Engineer: The target is a prolyl 4-hydroxylase alpha subunit Fe(2+) 2OG dioxygenase domain-containing protein from a viral metagenome, possibly just one domain of it.

Target sequence: MDSINIYDNFLSNEDLQKCNQYISSGNWFYGHTSASSTGFNTPFWTTDLMKNEFFTDYLKKKIEKKLNKQFKLKRVYANGQTYGQDGSFHQDDTKTNTTTFCIYTTQLPVDNDDLNGYLYIKIPNNAKYIACIEPLYNRGVSFPSYYYHKGGAFNRYVQNMRICIAFKLEEILSTNSTISTTRLLL

Starting minibinder: MLNEVEEVILELLEEFGDRFFAMVVVRADGRIEVYIVATRRNARRARRRLRERFPDVRVKLIYFPERR

This is the structural model for those sequences.
């Protein structure tokens, strides 16, 4: 059953240090947007991680173990957002066997609830509900890739770039399913 | 944790119809806050249901203006 799941303290301190090293030494490019639409997307930063086995193999396996599923990795990259660089609502995929897993690696100021920077997630076919998740340092978040979502920018008082490491995953399906009446997904 | 709160909210959305909206906030310290916009009666019923299952979840109510 697909749902939104949160995994605080997802990585060990050693793994976080490696993440931070690779992210800080990455080639960051400005111009990425949340959607391919014309004229309404705010560009932000991205760095591709597909050539780094720490992400494509090691961390992917940690995600598989935590979620108790096997995946084909479609893409992994990190998004970087500074003040004013809000994302737009989008789906990462329309297939129902796909998962987006996000790891947040920006240290947040202590004791301030007004930082913005939420991960916003809408459940398909439900306009009356929204989930808003603060991007706590070392928080993992999984959700079905067909959910509409976006990353908001932090407010102007946060000096750090909002960093989200995004894994786009496709399930390697099991041969047996006990949920026989679930025939239609979006 | 979020999953269980979400399931109850989705049940409430089905039960209370068009004049019921919900937002769930997951804070950096792990607190879950639920904001409900509804009629006074339905908002209070929803809060009761949520607090019975999740006593540590903070629920904030916002009422629709009364009809004139």

Analyst: All structures and binding effects here come from computation rather than measurement.

Engineer: What does D18E do in the binder's loop?

Analyst: It comes out level in the prediction, so the starting design remains the reference. D18 forms a salt bridge with the target's K128, whereas the longer E18 only grazes that lysine. The bridge seems to contribute little.

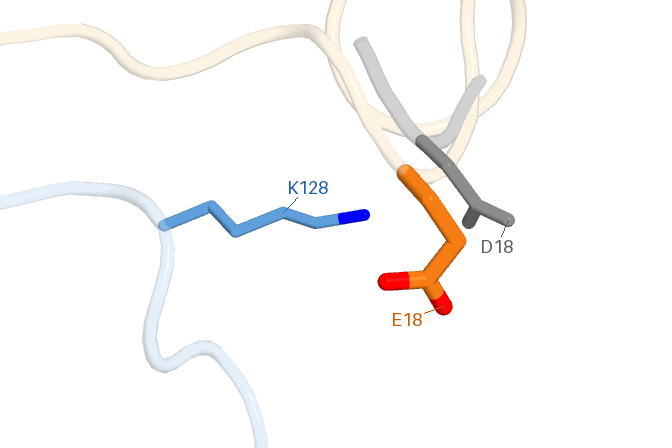
Binder substitution D18E beside target K128, with the old side chain in gray, the new one in orange and the target in blue. Dashes in these pictures mark polar contacts in a single prediction; some don't hold up in repeat predictions, and the text doesn't count them.

Engineer: And I9V in the first helix, with G17K in the loop?

Analyst: The prediction is again about even, and the reference stays. V9 rests against target Y129 as I9 does. Position 17 hydrogen-bonds to target K128 through its backbone, which lysine can do as well as glycine.

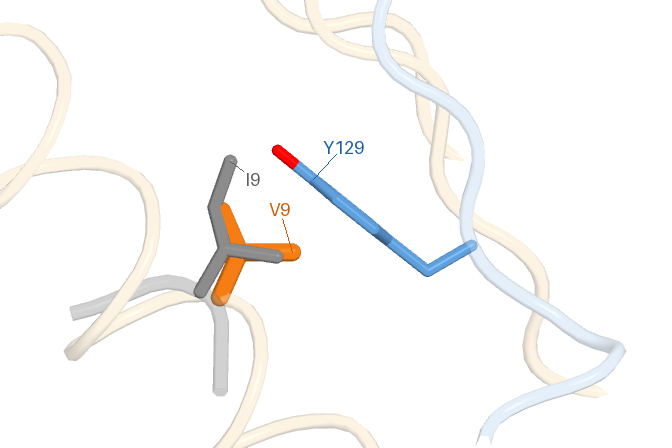
Binder substitution I9V beside target Y129.

Engineer: What about I9A with L13I, a helical turn apart?

Analyst: That mutant comes out ahead in the prediction and becomes the reference. A9 still touches target Y129, while I13 keeps leucine's contact with target K128 and adds Y129. Binder L10 now reaches that tyrosine too. The helix may settle more snugly around the ring, though neither substitution can take the credit alone.

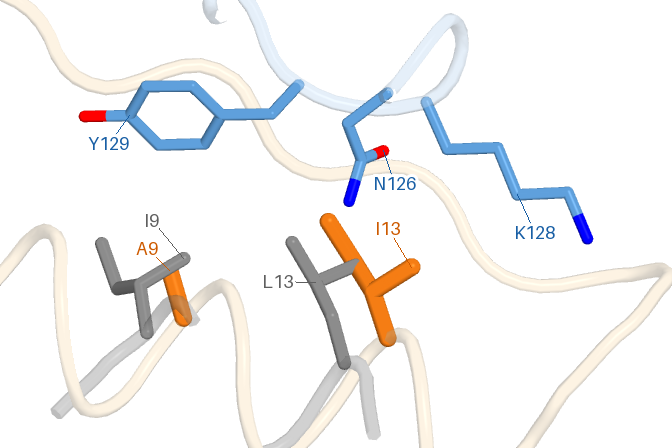
Binder substitutions L13I and I9A with target N126, K128 and Y129.

Engineer: How does F20K with V24S fare?

Analyst: It falls far behind in the prediction, with no reliable bound arrangement. In the reference, loop residue F20 hardly meets target K128. V24, in the first strand, packs against target Y129 and pairs its backbone with target I130 and C132. Serine is polar and less suited to strands, so it could undermine both roles, but F20K may share the blame.

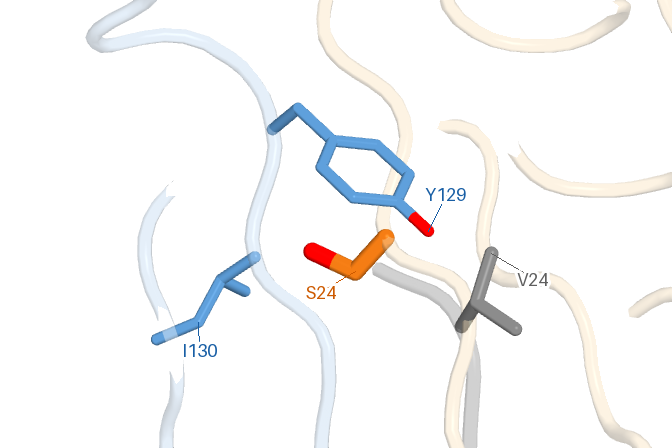
Binder substitution V24S, laid onto the earlier design's pose, with target Y129 and I130.

Engineer: Suppose I13A comes with M23F in that strand.

Analyst: The prediction puts it far behind the reference. A13 keeps target K128 but loses Y129. F23 touches target I130 and C132, as methionine does, and binder F21 gains target A127 and I130. Lost packing on the tyrosine or a poorly fitting rigid ring could each be responsible.

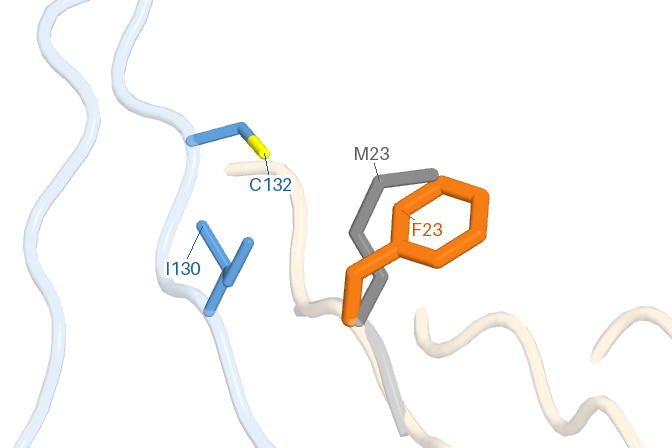
Binder substitution M23F with target I130 and C132.

Engineer: What happens with A28L, in the loop after the strand?

Analyst: This one comes out ahead in the prediction and is the new reference. A28 touches target L136 and makes backbone hydrogen bonds to target E134 and R139. Leucine keeps the E134 bond and packs against target L108, E134 and L136. Covering more nonpolar surface probably outweighs the lost R139 bond and the packing lost between binder E6 and target I123, and between binder R27 and target E134.

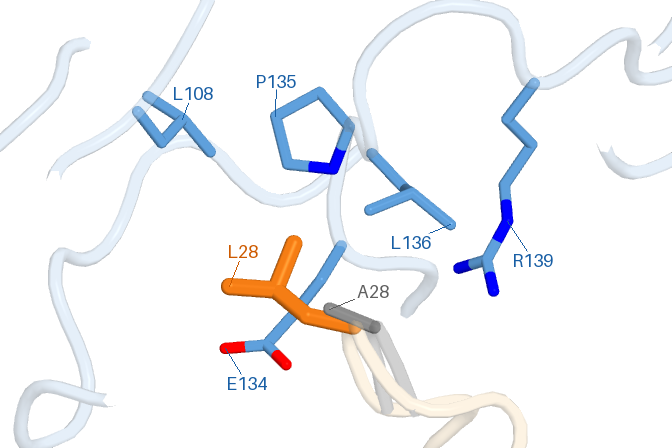
Binder substitution A28L with target L108, E134, P135, L136 and R139.

Engineer: And M23L together with L28F?

Analyst: The pair lands far behind in the prediction. L23 still meets target I130 and C132, and F28 keeps leucine's contacts while adding target V110, L115 and P135. The contacts don't explain the drop. Both mutants that replace M23 do badly, which hints that its flexible, unbranched chain matters, but each carries a second substitution.

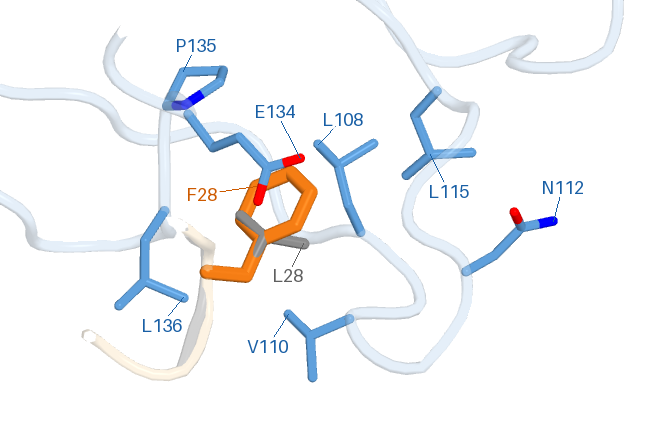
Binder substitution L28F with target L108, V110, N112, L115, E134, P135 and L136.

Engineer: How about L10A with V26T?

Analyst: Far behind in the prediction, without a dependable placement on the target. In the reference, L10 packs against target I123 and Y129, while V26 touches target I133 and pairs its backbone with target C132 and E134. Shortening one side chain and giving the other a hydroxyl plausibly weakens helix and strand contacts at once.

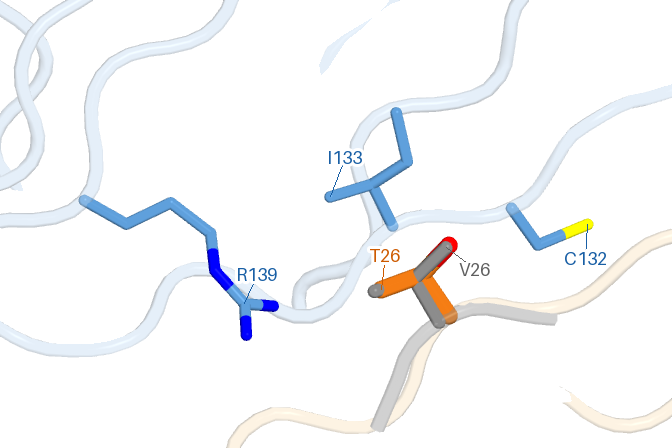
Binder substitution V26T, laid onto the earlier design's pose, with target C132, I133 and R139.

Engineer: What does L2M with L10N give?

Analyst: A mutant that comes out behind in the prediction. L2, at the start of the helix, touches target I4 and I6, but methionine keeps only I6. N10 loses target Y129 and just brushes I123. Binder E6 gains hydrogen bonds to target Y147 and the I4 backbone, apparently too little to replace the nonpolar packing.

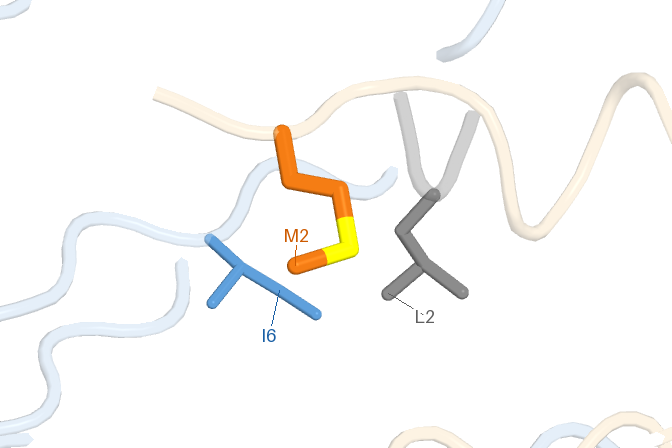
Binder substitution L2M beside target I6, with the old binder laid onto the new pose.

Engineer: And L10N alone?

Analyst: It also trails the reference in the prediction. Asparagine hydrogen-bonds to target N126 but gives up leucine's packing on target I123 and Y129. Although binder E6 picks up I123, a polar amide seems a poor exchange for leucine here. This substitution is enough to cause a setback without L2M.

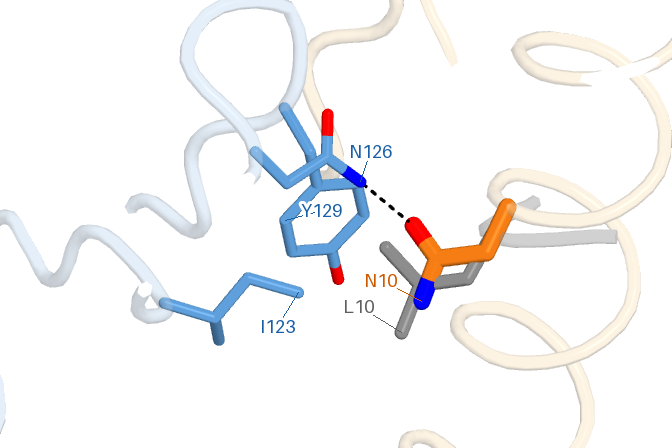
Binder substitution L10N with target I123, N126 and Y129.

Engineer: Where does E6Y, on the same helix, end up?

Analyst: Behind, in the prediction. Glutamate lies against target Y129, and tyrosine reaches both Y129 and I123. However, binder L10 loses those same two partners, and binder L2 loses target I6. The ring appears to displace useful packing, despite new contacts from binder N3 to the target's I4 backbone and from binder V26 to target I6.

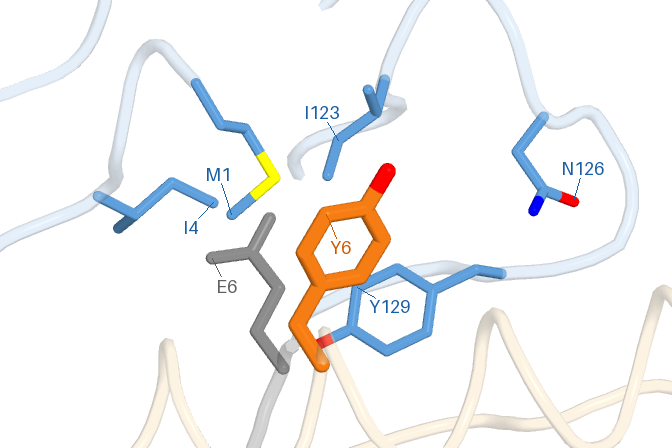
Binder substitution E6Y with target M1, I4, I123, N126 and Y129.

Engineer: What about A9D with L10V?

Analyst: They come out far behind in the prediction, and no convincing complex emerges. Both original residues pack on target Y129, with L10 also covering target I123. Aspartate brings a charge to that patch, valine has less reach, and both suit helices less well. Either could be the cause.

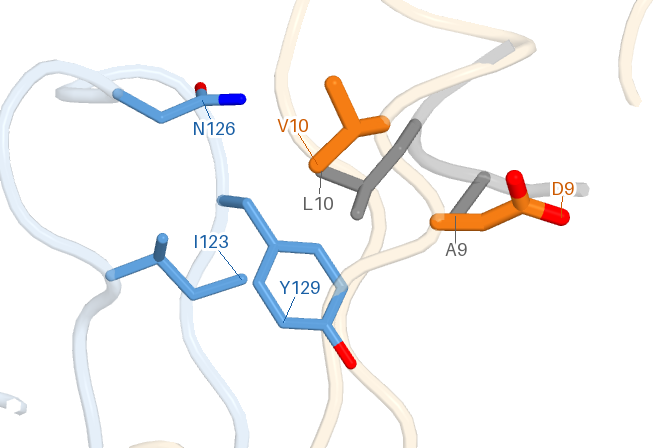
Binder substitutions L10V and A9D, laid onto the earlier design's pose, with target I123, N126 and Y129.

Engineer: And A9E by itself?

Analyst: The prediction leaves it far behind too. E9 still touches target Y129, and binder R31 gains a salt bridge to target D113, so lost contacts aren't the explanation. Isoleucine, valine and alanine all appear tolerated at position 9, which suggests that a negative charge beside this ring is costly.

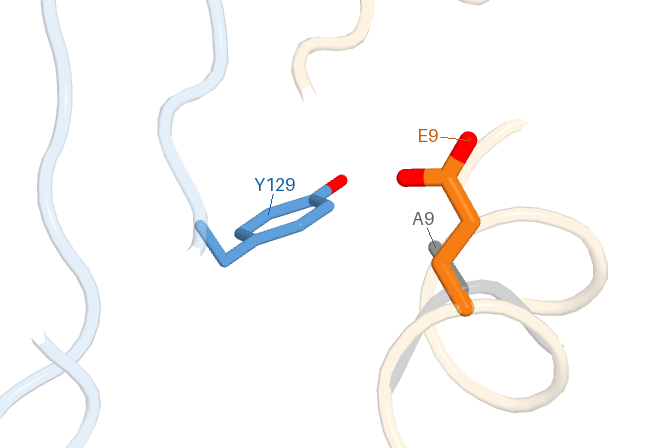
Binder substitution A9E beside target Y129.

Engineer: How does F21L, in the first strand, compare?

Analyst: It drops far behind the reference in the prediction. Both side chains pack on target K128, and binder E6 gains target I123, so the contacts offer no clear reason. The broad ring may cover the lysine better or support the binder's own fold.

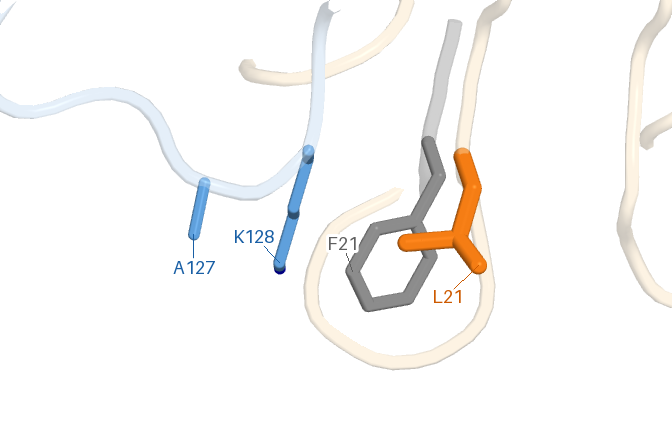
Binder substitution F21L with target A127 and K128.

Engineer: What do L2F and N3P do?

Analyst: Together they come out ahead in the prediction, and both are carried forward. F2 keeps leucine's contacts with target I4 and I6 and adds A131. P3, like asparagine, only skims target S3, I4 and N5, while binder E6 gains a hydrogen bond to the target's I4 backbone. The ring may fill the patch better and proline may steady the helix's first turn, but their effects can't be separated.

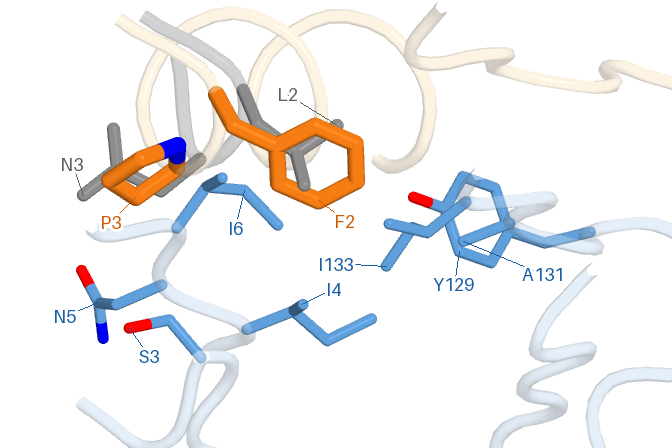
Binder substitutions L2F and N3P with target S3, I4, N5, I6, Y129, A131 and I133.

Engineer: Which design is best overall?

Analyst: That last mutant, which carries L2F, N3P, I9A, L13I and A28L. It comes out far ahead of the start in the prediction, with a confidently modelled interface.

Final sequence: MFPEVEEVALELIEEFGDRFFAMVVVRLDGRIEVYIVATRRNARRARRRLRERFPDVRVKLIYFPERR

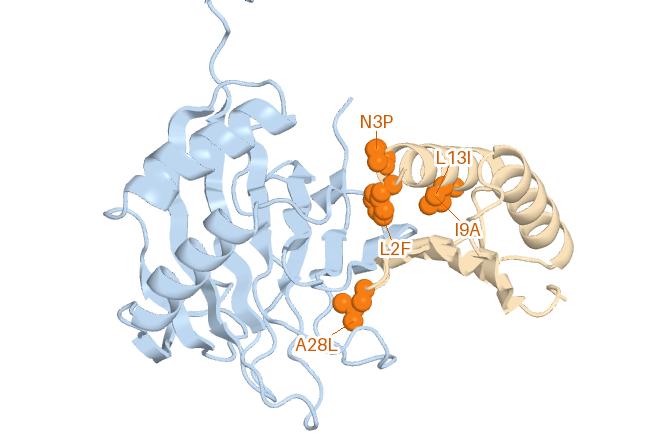
The final complex, with the target in pale blue, the binder in pale orange and side chains that differ from the start as orange spheres.

Engineer: So what does this target want from a binder?

Analyst: The predictions favor a strand whose backbone, at binder A22, V24 and V26, pairs with the target from K128 to E134. They favor keeping both valines, an aromatic F21 against target K128, and M23 over target I130 and C132, although only F21 is changed in isolation. At the strand's end, binder R27 bonds with target Y118 and E134, and leucine suits position 28 beside target L136.

On the helix, they favor nonpolar packing around target Y129: a small residue at binder position 9, leucine at 10 and isoleucine at 13. Binder F2, alongside P3, covers target I4, I6 and A131. They disfavor acidic residues at 9, asparagine at 10 and tyrosine at 6, where an added contact appears to cost a neighbor its packing.